Minibinder design against an alphaproteobacterial glutathione transferase

The starting design was a 72-residue minibinder that laid two helices against a glutathione transferase from Alphaproteobacteria. All structures and binding effects described here were predicted by computation, and none was measured in an experiment.

Target sequence: MKLYMRPIAPNAVKVFVFAAERGVTLDTVDVGTLSEAEYRRINPLLQIPVLETDDGLLIAESLTICRYLDEVTPGTSLFGATPQERATVSMWERRAERMLMDPAIEYGHHCQPMFIGALTQFPEWARDNLRHAHKLLPVMEQQLADNRFLAGDDFTMADITAFLGYAGLVAWGAIEAIASSNLRRWSSEVSARPSMEPFHMLQRQFGLRSL

Starting design: MLKKVFDYFYDIMENAKDTFSPKKLRRLSKLFFSWLDNFLNNGDGDDESFKKQFKKFVKDVEKILDDEDDEQ

In silico complex, binder last:
Amino acid sequence: MKLYMRPIAPNAVKVFVFAAERGVTLDTVDVGTLSEAEYRRINPLLQIPVLETDDGLLIAESLTICRYLDEVTPGTSLFGATPQERATVSMWERRAERMLMDPAIEYGHHCQPMFIGALTQFPEWARDNLRHAHKLLPVMEQQLADNRFLAGDDFTMADITAFLGYAGLVAWGAIEAIASSNLRRWSSEVSARPSMEPFHMLQRQFGLRSL
Amino acid sequence: MLKKVFDYFYDIMENAKDTFSPKKLRRLSKLFFSWLDNFLNNGDGDDESFKKQFKKFVKDVEKILDDEDDEQ
């Protein structure tokens, strides 16, 4: 299977973290080696990543890619086994994407000099979006008082999205690392997983802040 | 190593954003990300290879800065 990506894309990092957790090997295609017309035939929205399956199906959206890989890979699911578990994992993953990951990505795009010329920047809008992270993080602190991971006793896709969002916000300097005991315990445990190496590699290469 | 590239480029773009056309800014942005993608895919951390690649990047940036805007 092939993943169409760029080395610096946060949503590609999400797929690599998931693949490492499940022991999935993905070939990569750097879309920077393709013309815009060539890539538009793969994804008309010109967004990354896209998974190409061995039978030629093209799957966009990083979460959807991870869900497909989860279903076709033997072993324990990262999305939950029962309807109740799947609902809980999905609820926390969607909270994390909308309130941590999206704000982290938009803060990078709109507030960082790296992206001058790449888009019209609206830094006040992106800074206002940080209110979502400030709302979710205390709720996560309470959840983690009684749960090892966000959706319960097991590591799930919700932890991947939440960690990448939270650590990404800290990496950009958008928020400070939170010293509260449950978030610190959880983020240290997630950060230490070997699967997080793609995130740590980008963090080191770009000289970004660590948790 | 990359910090030097970022410091150089960010300084250029901060000074240029209110002076140059959107088209010239996009050319500079495309050059930077193309260079970065190539470095991350093909770089091995060797100091001499980095110095050569960075020197070429600076020359390519200076060429864009010196070009007349393609007004549009």

On binder helix 1, L2 and F6 rested on the target's Q205 and F206, Y10 lay over its P113 and M114, and M13, E14 and K17 gathered around its I116. On helix 2, S29 met target G117, while F32, F33 and L36 together covered target I8, M114, F115 and F206. Further along, binder L40 touched target P7 and Q205. Binder D37 formed a salt bridge with target R6 close to the like-charged target D30, which accepted a hydrogen bond from binder N41.

Trial 1. S29R, in binder helix 2, was expected to hurt binding severely. The serine had sat against target G117, and with arginine the complex could not be modelled reliably. A glycine lets a partner approach its backbone closely, so there may have been little room for a long side chain.

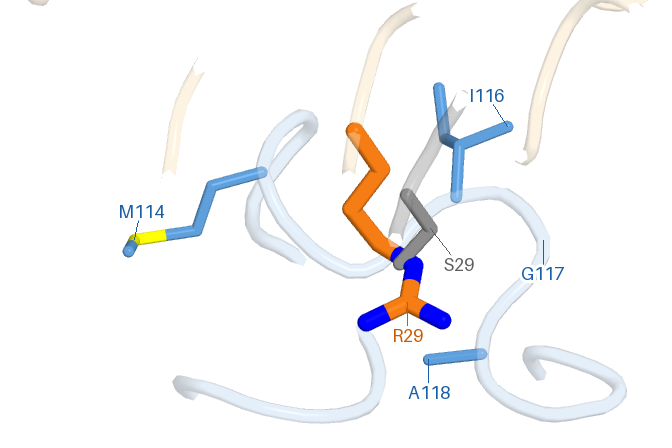
S29R near target M114, I116, G117 and A118, with the old side chain gray, the new one orange and target residues blue. The close-ups each come from a single predicted structure, whose polar contacts are dashed; the description keeps to bonds found in a majority of the models.

Trial 2. The helix 2 mutation L36W brought a large expected loss in binding. Leucine had fitted against target I8 and F206, whereas the tryptophan variant found no dependable placement. The site was hydrophobic, but probably too tight for a rigid double ring.

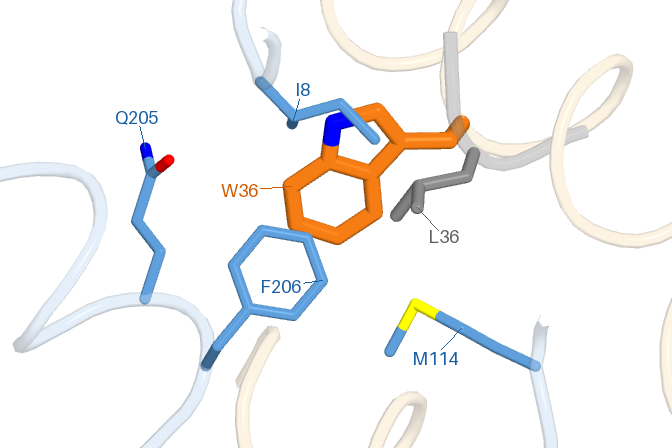
L36W with target I8, M114, Q205 and F206.

Trial 3. E14I, in helix 1, was expected to help. Glutamate had leaned on target I116, while isoleucine packed against target P113, and binder N41 also settled against target D30. A nonpolar side chain plausibly suited this hydrophobic patch better than a carboxylate, which is costly to shield from water. This design became the current lead.

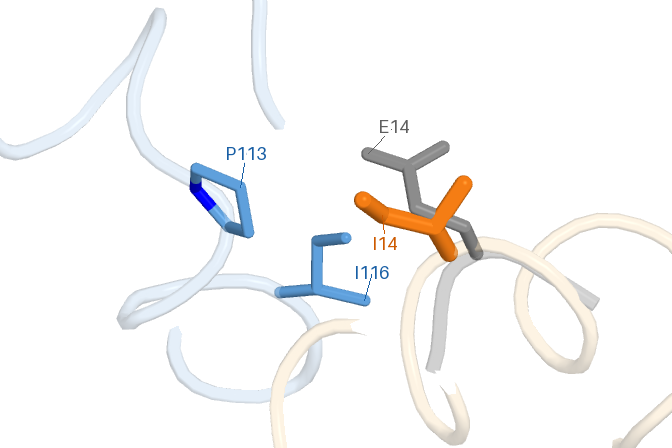
E14I with target P113 and I116.

Trial 4. S29H was expected to hurt, and the current lead stayed. Where serine had met target G117, histidine also reached F115 and A118 and hydrogen-bonded to the M114 backbone. However, binder F32 lost its packing on target M114, as did binder N41 on target D30. Accommodating the ring may have displaced helix 2 enough to outweigh the new contacts.

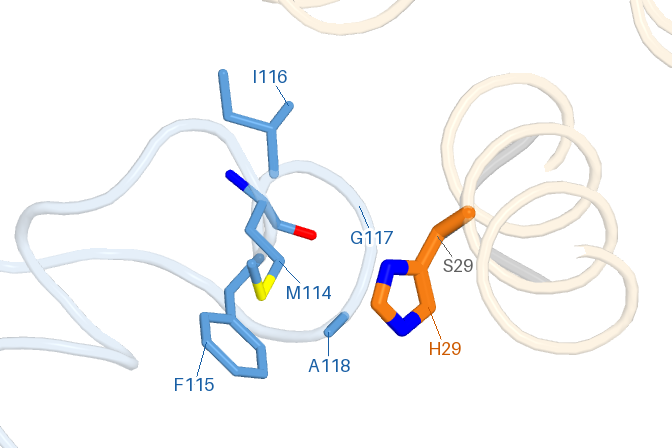
S29H beside target residues M114 through A118.

Trial 5. Y10N, in helix 1, was expected to leave binding about the same. Tyrosine had covered target P113 and M114. Asparagine still touched P113 and made a hydrogen bond to the M114 backbone, while binder F6 and F9 gained packing on M114. These contacts may have compensated for the missing ring, but the current lead kept its tyrosine.

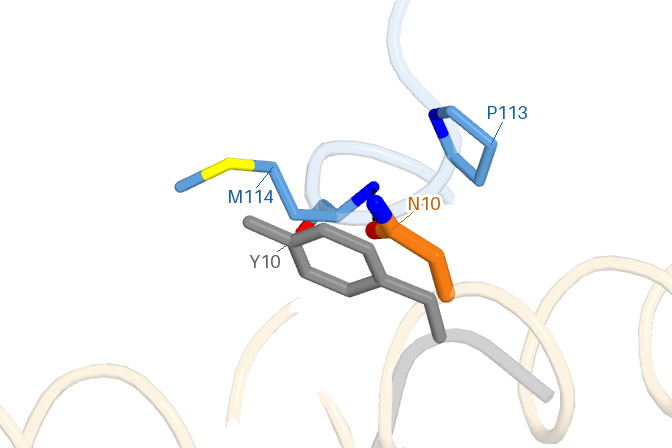
Y10N with target P113 and M114.

Trial 6. Little difference in binding was expected from I14V. Valine packed on target P113 as isoleucine had, suggesting that the smaller branched side chain was enough for this contact. Isoleucine was retained.

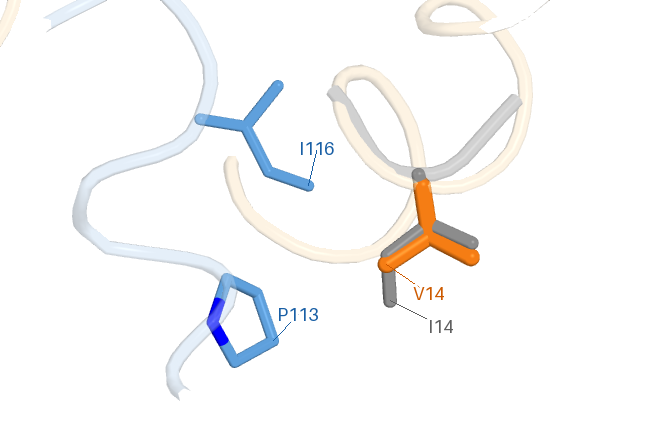
I14V with target P113 and I116.

Trial 7. With S29Y, binding was expected to suffer badly. Serine's close fit on target G117 gave way to a complex with no reliable arrangement. As with arginine and histidine, crowding against the target loop was a likely cause.

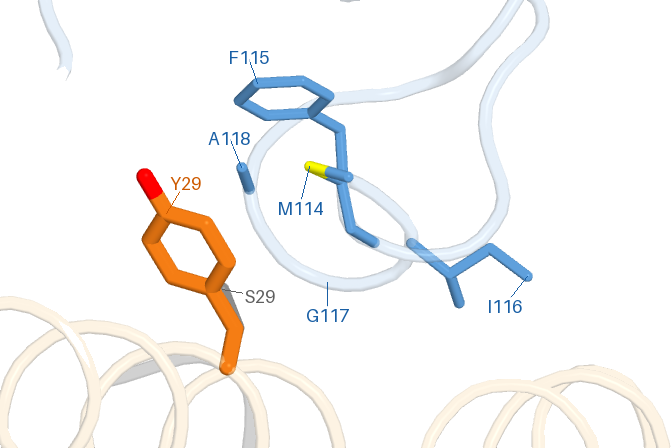
Y in place of S29 (S29Y), beside target residues M114 through A118.

Trial 8. L25F, in helix 2, was expected to hurt a great deal. Leucine had only grazed target I116 and G117, and the phenylalanine variant could not be docked with confidence. So light a contact did not explain the loss, although the ring may have crowded the loop or disturbed the binder's own packing.

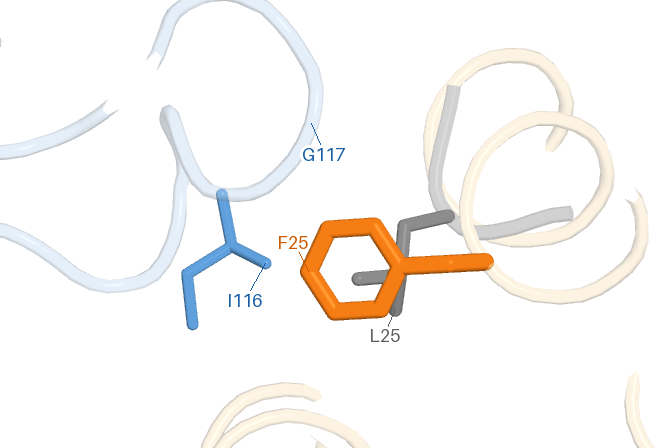
L25F with target I116 and G117.

Trial 9. The conservative helix 2 mutation D37E was expected to weaken binding. Glutamate kept aspartate's salt bridge to target R6 and added packing against it, but remained near the negative target D30. The longer, more flexible side chain may have been harder to settle between these opposite charges, though the contacts showed no clear cause.

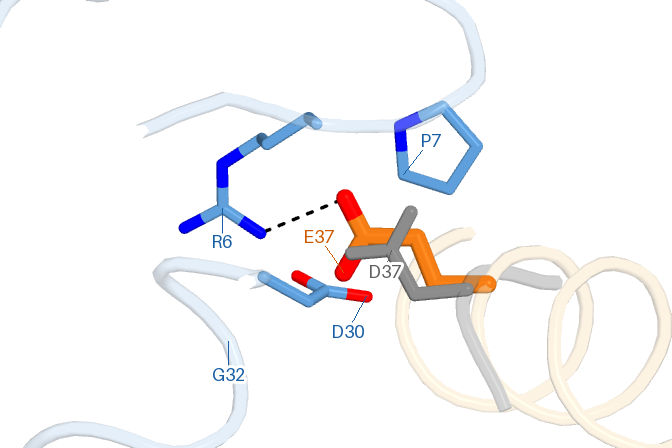
D37E with target R6, P7, D30 and G32.

Trial 10. A steep drop in binding was expected for S29V. In place of serine's contact with target G117, there was no trustworthy bound model. Valine is only modestly larger, but it branches next to the backbone, which suggested that shape mattered here as well as size.

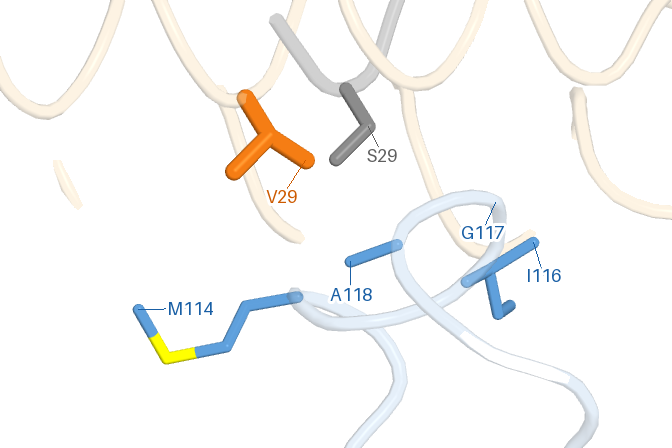
S29V with target M114, I116, G117 and A118.

Trial 11. F6N, in helix 1, was expected to hurt. Asparagine still touched target F206, as phenylalanine had. Binder L2 gained packing on F206, and the backbones of binder L2 and K3 hydrogen-bonded to that of target Q205, but binder Y10 lost target M114. A polar amide was probably a poor partner for the target's aromatic ring, despite the new bonds.

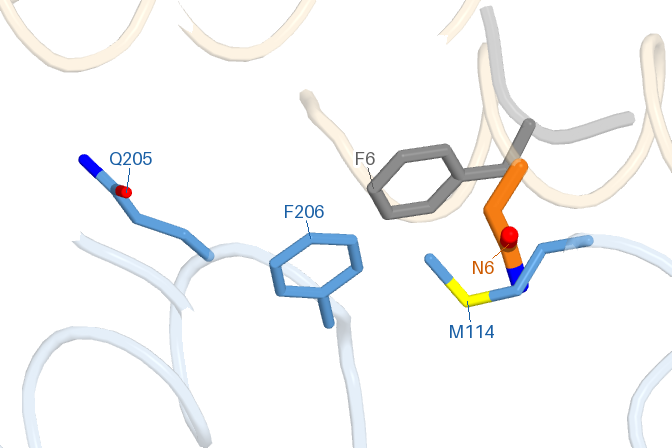
F6N with target M114, Q205 and F206.

Trial 12. L40D, in helix 2, carried a heavy expected penalty in binding. Leucine had rested on target P7, and the aspartate variant had no convincing bound position. The mutation likely removed useful packing while forcing a charge against a nonpolar surface.

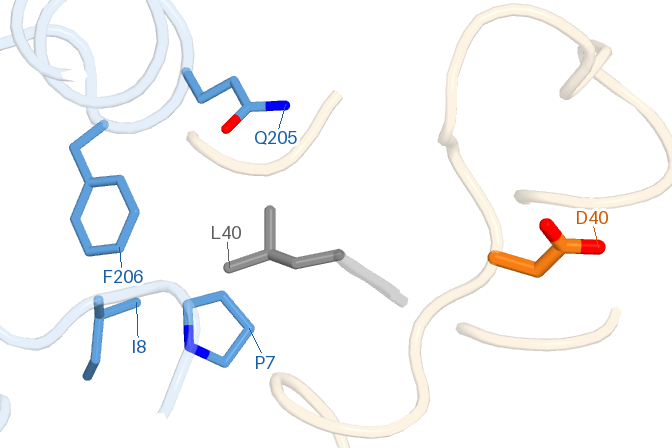
L40D laid onto the earlier design's pose, with target P7, I8, Q205 and F206.

Trial 13. I14P was expected to do great harm to binding. Isoleucine had packed on target P113, but with proline the binder's placement became uncertain. Proline lacks the backbone hydrogen that a helix needs, so it may have distorted helix 1 where isoleucine and valine had fitted.

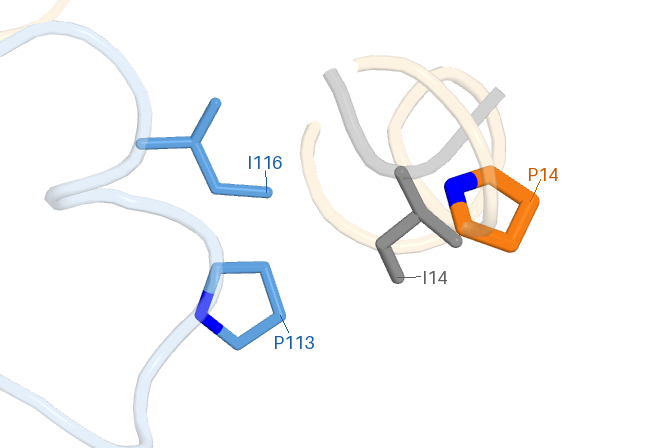
I14P with target P113 and I116.

Trial 14. The charge reversal K17E, in helix 1, was expected to hurt sharply. Both lysine and glutamate packed on target I116, so the contacts did not account for the result. Lysine's longer hydrocarbon stem might have covered I116 better, or its positive charge might have mattered at a distance or within the binder.

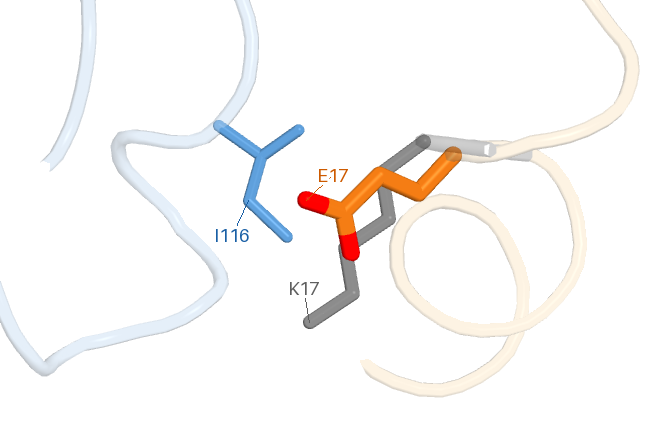
K17E with target I116.

Trial 15. Binding was expected to benefit from F6L. Leucine preserved phenylalanine's contact with target F206, and binder L2 and L40 now packed on that ring too. Binder R26 also gained a hydrogen bond to the backbone of target A118. Unlike asparagine, leucine reduced bulk while staying hydrophobic, perhaps letting both helices sit closer. The current lead now carried E14I and F6L.

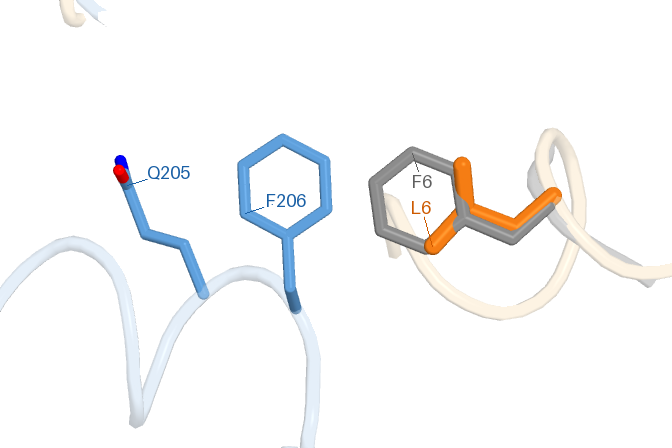
F6L with target Q205 and F206.

Trial 16. D37N was expected neither to help nor to hurt appreciably. Aspartate had packed on target R6 and D30, attracted by the first and repelled by the second. Asparagine gave up both charge interactions and lay against target R6 and P7, which binder N41 also began to touch. Losing the attraction and the repulsion together may have balanced out. Aspartate stayed in the current lead.

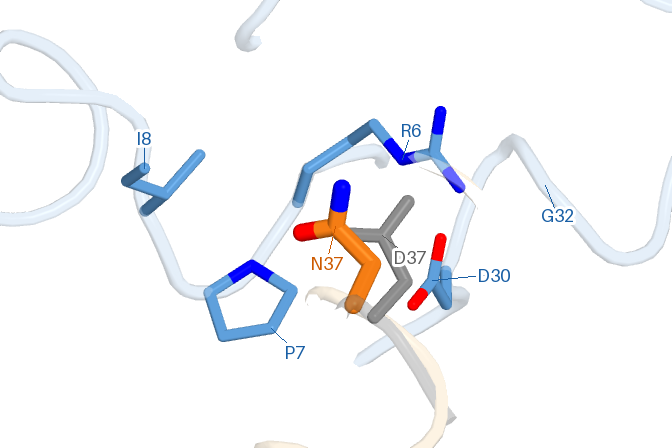
D37N with target R6, P7, I8, D30 and G32.

Trial 17. For N42Y, in helix 2, the expected effect on binding was negligible. Neither asparagine nor tyrosine made a lasting contact with the target, so the ring apparently had nothing to engage. The mutation was not carried forward.

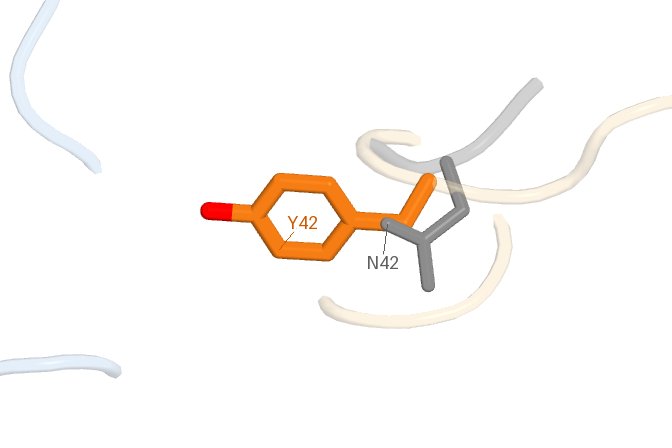
N42Y, with no target residue close enough to be drawn.

Trial 18. N41L, in helix 2, was expected to help. Asparagine had packed against target D30 and hydrogen-bonded to it. Leucine lost that bond but packed on both D30 and target P7, and binder L40 regained contact with target Q205. Covering the nonpolar proline was plausibly worth more than a hydrogen bond for which water could compete. This design became the current lead.

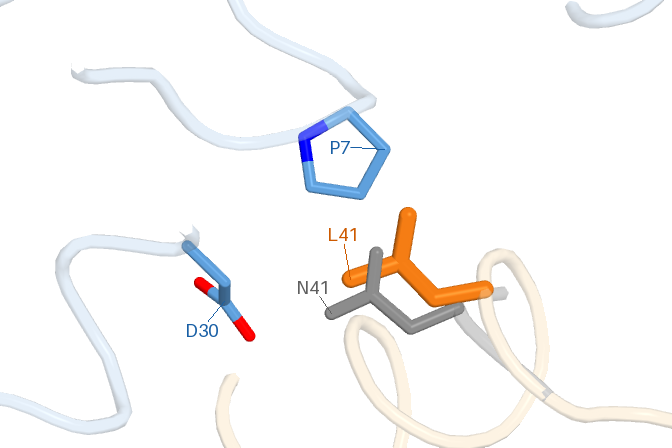
N41L with target P7 and D30.

The best design overall combined F6L, E14I and N41L. It was expected to bind far better than the starting design, and its interface was modelled with confidence.

Final design: MLKKVLDYFYDIMINAKDTFSPKKLRRLSKLFFSWLDNFLLNGDGDDESFKKQFKKFVKDVEKILDDEDDEQ

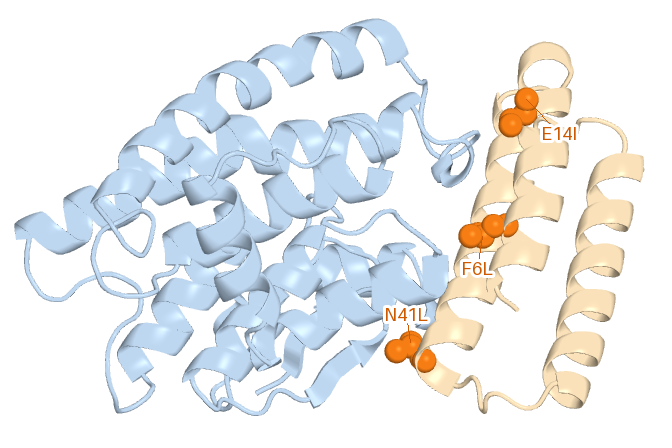
The final complex, with the target pale blue, the binder pale orange and the side chains that differ from the start shown as orange spheres.

Against this target, the predictions favored medium-sized hydrophobic side chains on two intact helices. Leucines at binder positions 2, 6, 36 and 40 surrounded target F206, leucines at 40 and 41 covered target P7, and isoleucine or valine at 14 met target P113. Binder F32 and F33 against target M114, and M13 against target I116, completed the nonpolar surface, although none of these was varied. Position 29 did best with its small serine facing target G117, and position 17 preferred lysine to glutamate beside target I116. There was more freedom at binder position 10, which took tyrosine or asparagine, at 37, which took aspartate or asparagine near target R6, and at 42, outside the interface.

The predictions argued against extra bulk at binder positions 25, 29 and 36, asparagine at 6, proline at 14, and acidic residues at 14, 17 and 40. They also disfavored lengthening the acid at 37. New hydrogen bonds alone did not improve predicted binding, and each gain came from placing a leucine or isoleucine against a nonpolar part of the target.